Biochemist: The target is a polymerase beta nucleotidyltransferase domain-containing protein from Eubacteriales.

Its sequence: MLDDEEWKPMAADQNTREVLTDLKKLLLPAISDRRVKVYLLGSWARGTEKKSSDIDIGIFHPASPGPEFFAQLRDLVEESTVPYRVDIIDLVHADPAFLEKVHKEGIVWSD

The starting minibinder: SKKIAEKLSLKELKEQIEILEDFIELFIEHIKKEPTEKLIRNYEHSKSLFKEYLKVYEEKEKEENQ

Structural biologist: Every structure and every effect of a swap here is computed, not measured.

Biochemist: Binder Leu8 grazes target His103, and binder Leu26 rests on target Lys37, Phe60 and Pro62. Will the target be bound less tightly after p.Leu8Phe + p.Leu26Ala?

Structural biologist: No, more tightly by prediction, making this the working design. Phe8 skims target His103 and Lys104, while Ala26 still meets target Phe60 and Pro62. Less bulk at 26 may help, but neither swap is isolated.

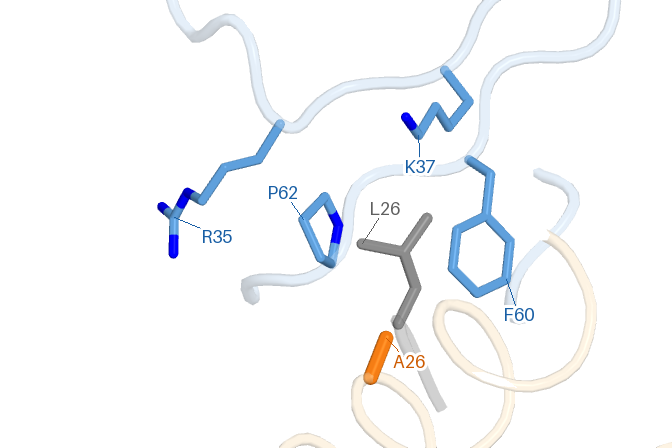
The p.Leu26Ala swap, old side chain gray and new orange, with target Lys37, Phe60 and Pro62 in blue. These views use one predicted model apiece and draw its polar contacts as dashes; the description keeps to bonds found in a majority of the models.

Biochemist: Binder Phe27, in helix 2, lies against target Phe60, Val92 and Leu99. How does p.Phe27His affect binding strength?

Structural biologist: Predicted strength drops sharply, and no reliable pose emerges. Polar histidine probably suits this hydrophobic patch poorly.

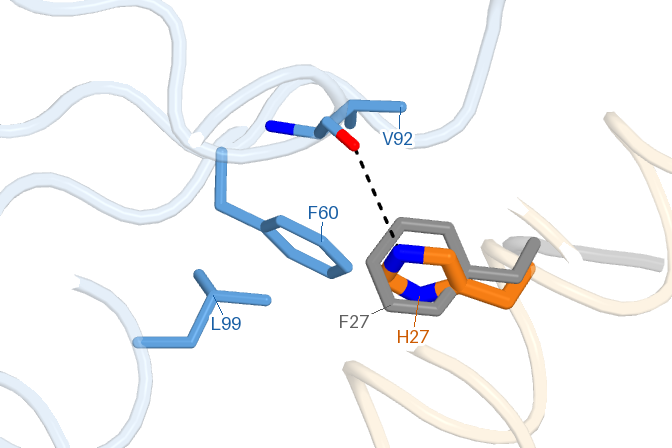
The p.Phe27His swap beside target Phe60, Val92 and Leu99.

Biochemist: Binder Ala26 touches target Phe60 and Pro62; binder His30 hydrogen-bonds to target Ser64 and the His61 and Ala63 backbone. Is p.Ala26Leu + p.His30Lys likely to gain or lose affinity?

Structural biologist: Likely to lose heavily, with no convincing complex predicted. Restored bulk or lost histidine bonds could be responsible.

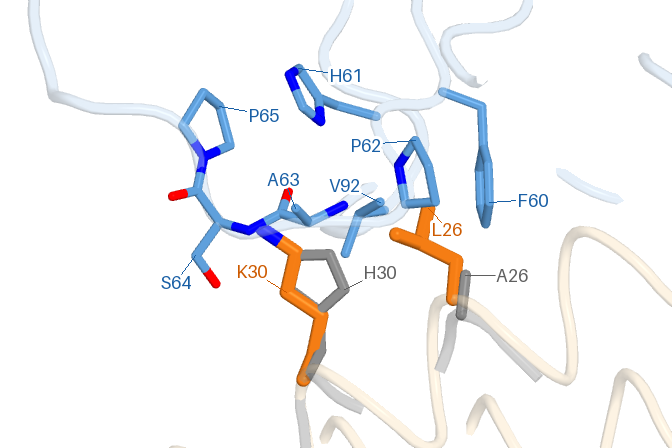
The p.Ala26Leu + p.His30Lys swaps on the earlier pose, near target Phe60 through Pro65.

Biochemist: Binder Phe8 skims target His103 and Lys104, and Ala26 still meets target Phe60 and Pro62. Does p.Phe8Asp + p.Ala26Gly lose affinity?

Structural biologist: No, it gains substantial predicted affinity and becomes the working design. Asp8, in a loop, has no stable contact, and Gly26 only brushes alanine's partners. Binder Ile19 reaches target Tyr39, and binder His30 reaches target Pro62. Glycine may let helix 2 settle closer, though aspartate could contribute.

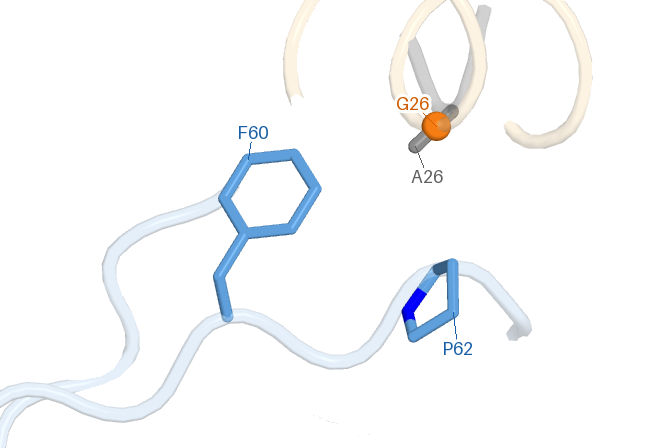
The p.Ala26Gly swap opposite target Phe60 and Pro62.

Biochemist: Binder His30 bonds to the target's His61–Ser64 loop, while binder Glu58 has no lasting contact. Does p.His30Ile + p.Glu58Leu reduce binding?

Structural biologist: Yes, greatly, in the prediction. The pose changes, putting Ile30 against target Glu100, His103 and Lys104; Leu58 stays unengaged. Isoleucine's side chain cannot hydrogen-bond, which probably releases the loop.

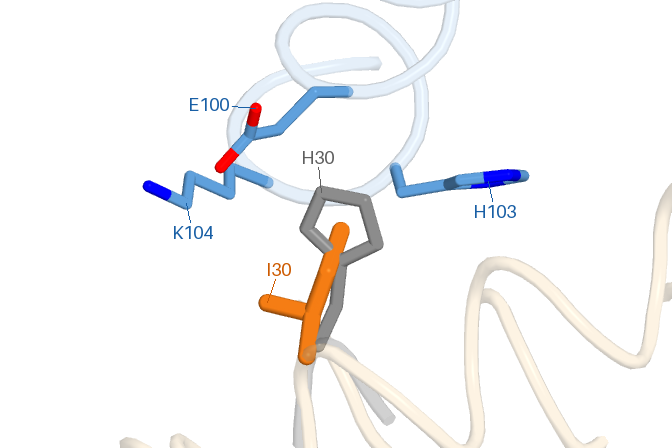
The p.His30Ile swap with target Glu100, His103 and Lys104.

Biochemist: Binder Phe23 contacts target Tyr39, Phe60 and Val102; binder Asn42 bonds to the target backbone at Val92 and Ala94. Is binding less tight after p.Phe23Thr + p.Asn42Tyr?

Structural biologist: Yes, far less, with no dependable pose predicted. Threonine may underfill the hydrophobic site, and tyrosine may crowd the backbone.

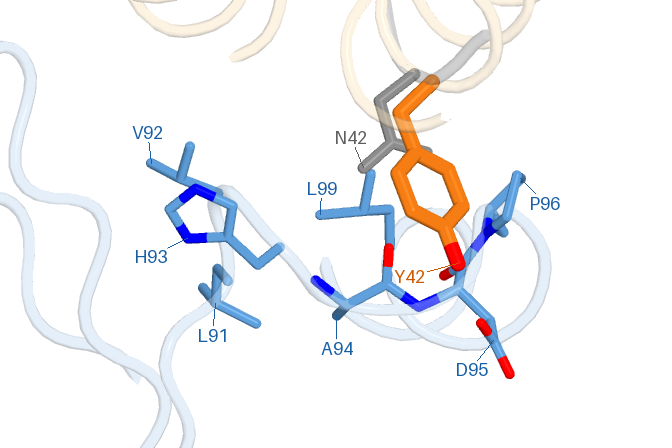
The p.Asn42Tyr swap on the earlier pose, near target Val92, Ala94 and Leu99.

Biochemist: Binder Glu15, in helix 2, lacks a steady partner. What is the impact of p.Glu15His?

Structural biologist: Computed binding strength increases, and the working design takes this swap. His15 brushes target Gly106 and Val108, while binder Gln16 eases off target His103. Such faint contacts hardly explain the gain.

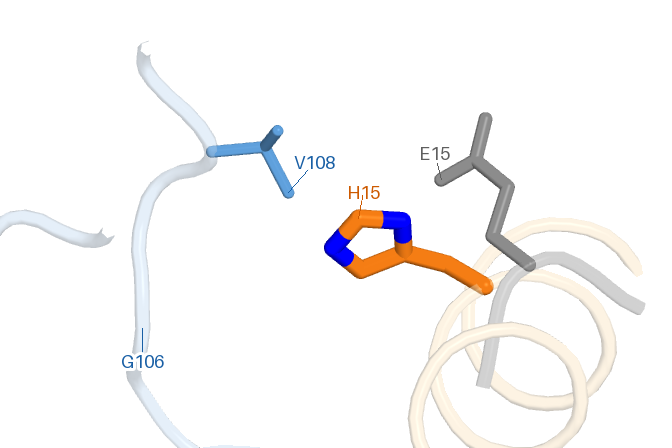
The p.Glu15His swap near target Gly106 and Val108.

Biochemist: Binder His30 holds the target loop; binder Lys38 bonds to target His93's backbone and forms a salt bridge with target Asp95. Should p.His30Ile + p.Lys38Phe gain or lose affinity?

Structural biologist: A large loss is expected. The binder shifts, with Ile30 on target Glu100, His103 and Lys104, and Phe38 grazing target Lys104 and Gly106. Losing both polar anchors plausibly explains it.

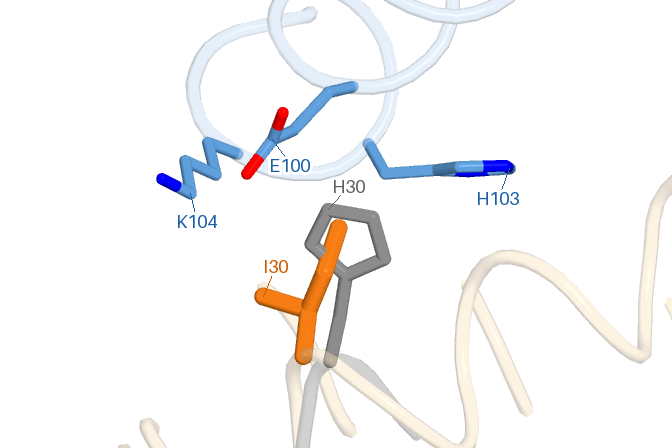
The p.His30Ile swap beside target Glu100, His103 and Lys104.

Biochemist: Binder Lys33 grazes target Ser64, and binder Leu39 grazes target Val92 and His93. Does p.Lys33Arg + p.Leu39Tyr lose affinity?

Structural biologist: No, predicted affinity is roughly preserved, and the working design stays. Arg33 bonds to target Pro62's backbone and Tyr39 to target His93, but binder His30 and Asn42 give up some hydrogen bonding, perhaps cancelling the benefit.

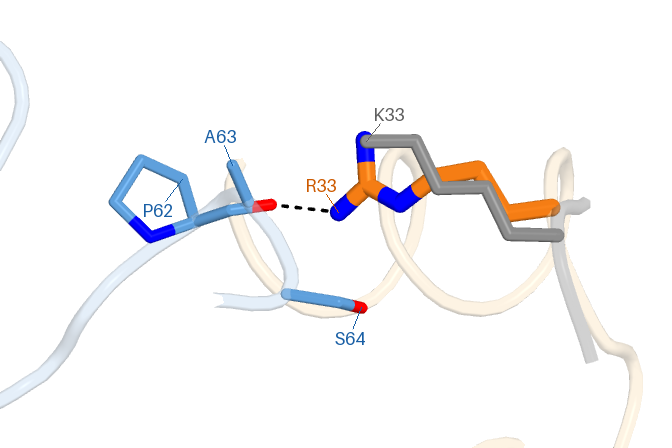
The p.Lys33Arg swap near target Pro62, Ala63 and Ser64.

Biochemist: Binder Ile4 has no stable contact now; binder Tyr53, in helix 3, leans on target His103. Does p.Ile4Glu + p.Tyr53Lys reduce binding?

Structural biologist: Yes, this step reduces modelled binding. Glu4 remains unengaged, Lys53 scarcely reaches target His103, and binder Leu49 loses that contact. The aromatic ring may support this corner.

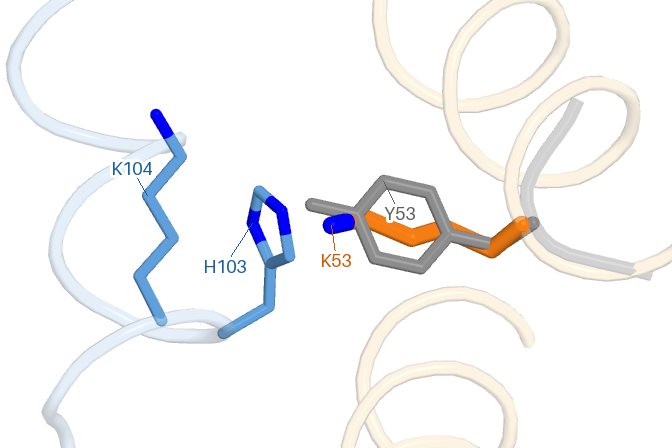
The p.Tyr53Lys swap near target His103 and Lys104.

Biochemist: Binder Lys38 engages target His93 and Asp95. Will the target be held less tightly after p.Lys38Phe alone?

Structural biologist: Yes, much less tightly by prediction, without a credible pose. Phenylalanine offers neither the salt bridge nor the side-chain hydrogen bond, which likely explains it.

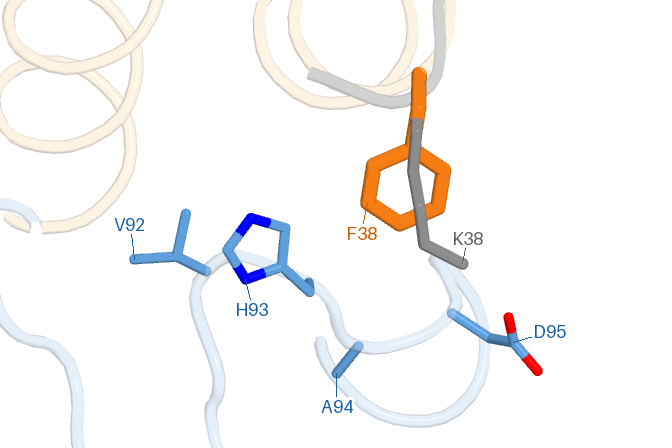
The p.Lys38Phe swap beside target His93 and Asp95.

Biochemist: Binder Leu39 skims target Val92 and His93, and binder Tyr53 rests on target His103. What does p.Leu39Tyr + p.Tyr53Lys do to binding strength?

Structural biologist: Predicted strength decreases. Tyr39 bonds to target His93 and Lys53 contacts target His103, but binder Leu49 again loses that histidine. Both steps with Lys53 fare worse, which casts suspicion on it without isolating it.

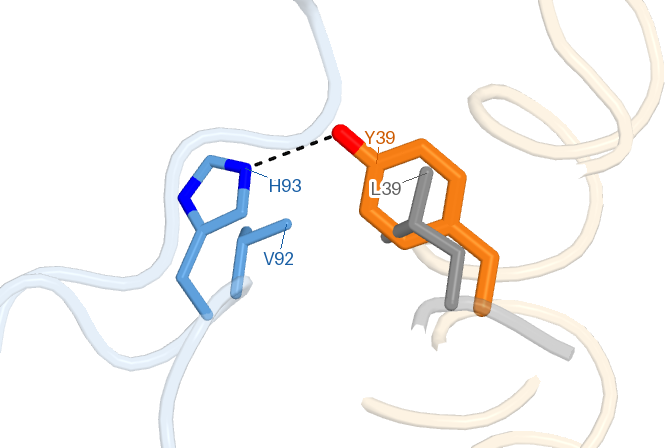
The p.Leu39Tyr swap beside target Val92 and His93.

Biochemist: Binder His15 brushes target Gly106 and Val108; binder Phe27 covers target Phe60, Val92 and Leu99. Is a gain or loss likely from p.His15Val + p.Phe27Ala?

Structural biologist: A severe loss is predicted, with placement uncertain. Alanine probably leaves the patch uncovered, consistent with the earlier histidine swap at 27.

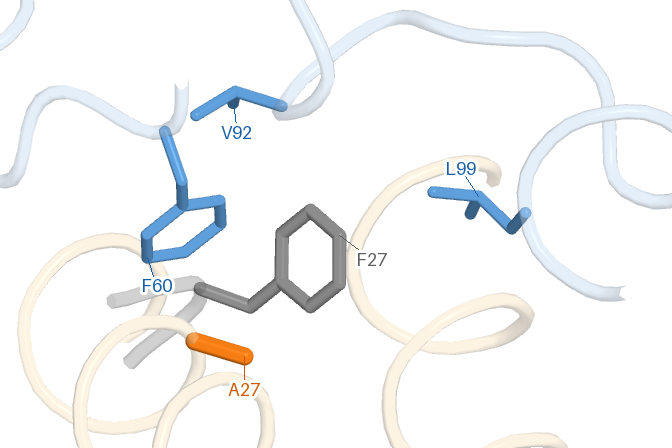
The p.Phe27Ala swap facing target Phe60, Val92 and Leu99.

Biochemist: Binder Ile19 touches target Tyr39 and His103, and binder Gly26 lies near target Phe60 and Pro62. Does p.Ile19Ser + p.Gly26Phe lose affinity?

Structural biologist: Yes, predicted affinity falls steeply, and no clear pose forms. Serine may sacrifice hydrophobic contact, while phenylalanine may wedge the surfaces apart.

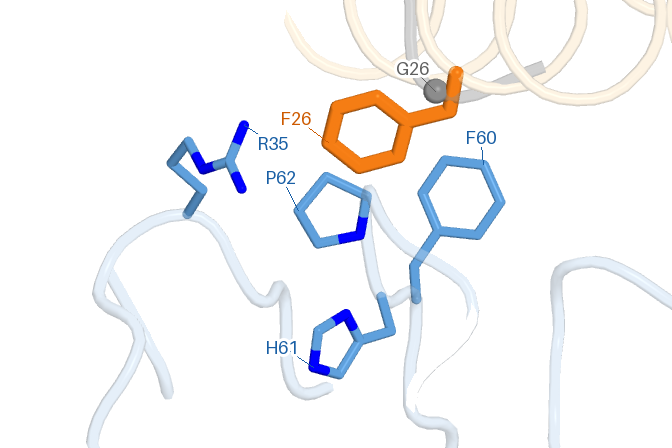
The p.Gly26Phe swap near target Phe60, His61 and Pro62.

Biochemist: Binder Asp22 lightly touches target Lys37, Tyr39 and Phe60; binder Leu39 skims target Val92 and His93. Does p.Asp22Ser + p.Leu39Ile reduce binding?

Structural biologist: No, predicted binding about holds, and neither swap is kept. Ser22 stays marginal, Ile39 sits more firmly on leucine's partners, and binder His30 shifts its backbone bonding to target Pro62. Both swapped positions seem tolerant.

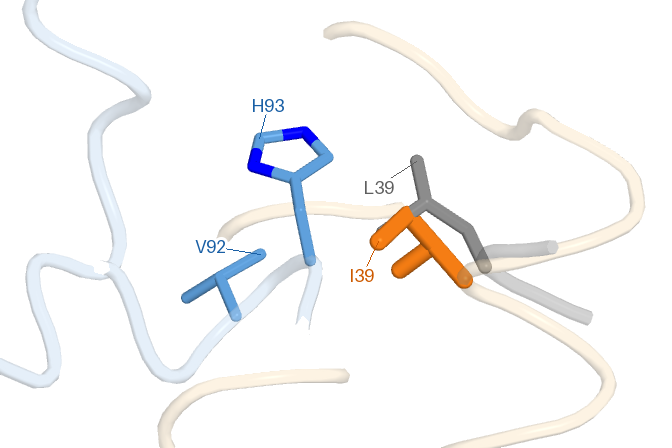
The p.Leu39Ile swap with target Val92 and His93.

Biochemist: Binder Leu49 contacts target Glu100 and shares target His103 with binder Tyr53. Is binding less tight after p.Leu49Lys + p.Tyr53Trp?

Structural biologist: Yes, far less, with no trustworthy pose predicted. A new charge or a larger ring could disrupt the fit around target His103.

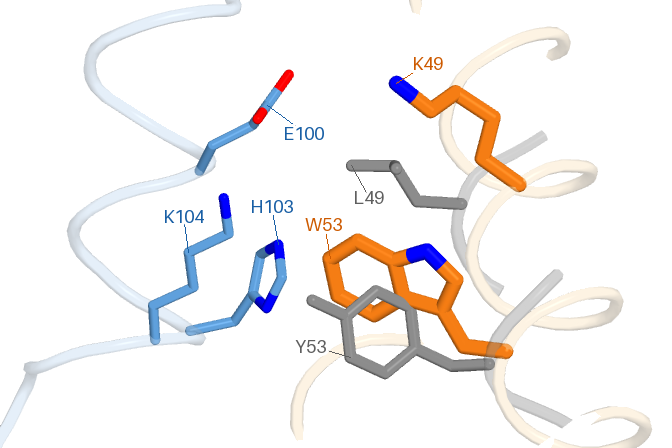
The p.Leu49Lys + p.Tyr53Trp swaps on the earlier pose, near target Glu100, His103 and Lys104.

Biochemist: Binder Gln16 grazes target His103 and Lys104, and binder Lys33 grazes target Ser64. What is the impact of p.Gln16Thr + p.Lys33Trp?

Structural biologist: Computed binding strength decreases, although Thr16 bonds to target His103's backbone and Trp33 covers target Ala63 and Ser64. Binder His30 loses its bond to that serine, but the contacts give no clear explanation.

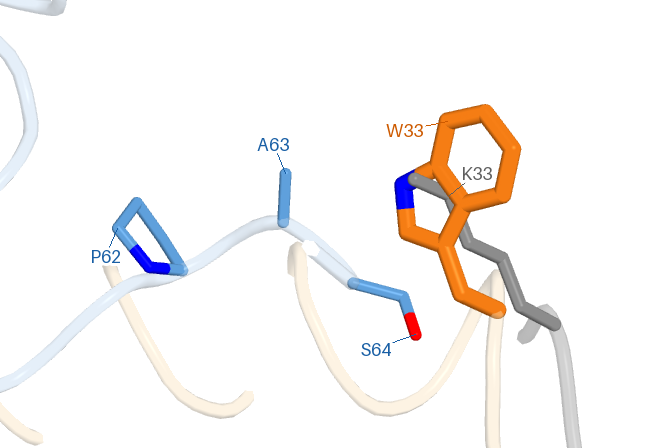
The p.Lys33Trp swap near target Pro62, Ala63 and Ser64.

Biochemist: Binder Gly26 brushes target Phe60 and Pro62; binder Tyr53 meets target His103. Should p.Gly26Leu + p.Tyr53Trp gain or lose affinity?

Structural biologist: It is expected to lose a great deal, and the pose is unresolved. Crowding at 26 is plausible, but Trp53 also appears in an earlier large loss.

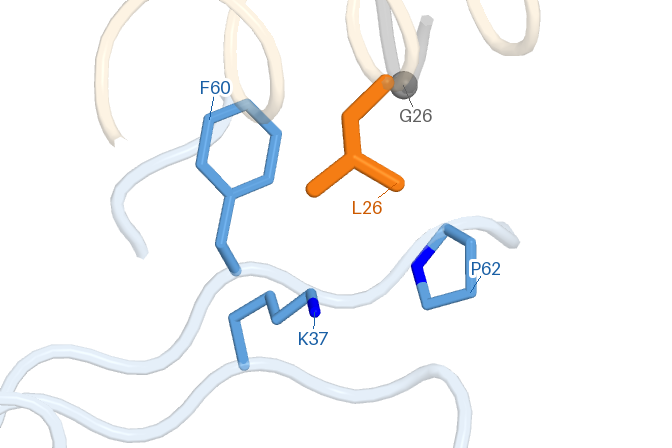
The p.Gly26Leu swap opposite target Lys37, Phe60 and Pro62.

Biochemist: Binder Leu20 touches target His103, and binder Phe23 nestles among target Tyr39, Phe60, Leu99 and Val102. Does p.Leu20Val + p.Phe23Lys lose affinity?

Structural biologist: Yes, the predicted loss is large, with no reliable placement. Burying lysine there is probably costly, though the shorter valine may contribute.

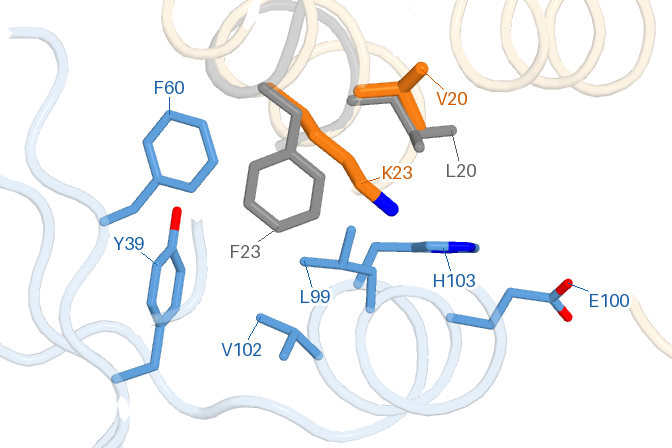
The p.Leu20Val + p.Phe23Lys swaps on the earlier pose, near target Tyr39, Phe60, Val102 and His103.

Biochemist: Which design comes out best overall?

Structural biologist: The one carrying p.Leu8Asp + p.Glu15His + p.Leu26Gly relative to the start. It has a confidently modelled interface and is predicted to bind far better.

Its sequence: SKKIAEKDSLKELKHQIEILEDFIEGFIEHIKKEPTEKLIRNYEHSKSLFKEYLKVYEEKEKEENQ

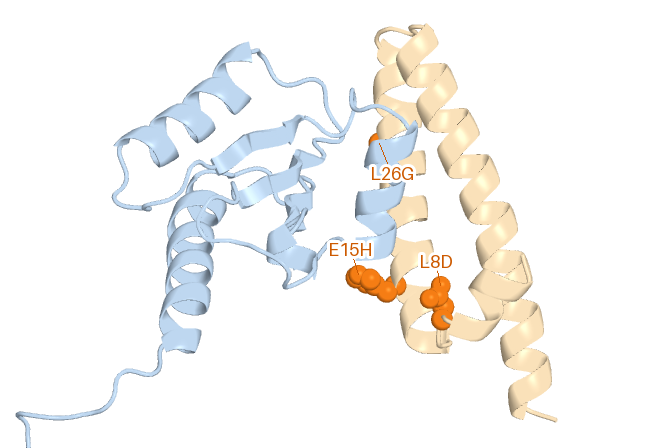
The whole final complex, target pale blue and binder pale orange, with side chains that differ from the start as orange spheres.

Biochemist: What does this target want from a binder?

Structural biologist: The predictions favor large hydrophobic side chains, binder Phe23 and Phe27, over the target's patch around Phe60 and Leu99. They also favor polar anchors: binder His30 for the target's His61–Ser64 loop, Lys38 for target Asp95, and probably Asn42 for the nearby backbone. Binder Ile19, Leu20, Leu49 and Tyr53 supply nonpolar surface around target His103. Of all these, only Phe27 and Lys38 are tested alone.

Position 26 seems best kept tiny, and histidine is favored over glutamate at 15. The predictions argue against putting charge into the hydrophobic contacts or making the anchors greasy, and extra contacts at binder positions 33 and 39 bring no evident gain.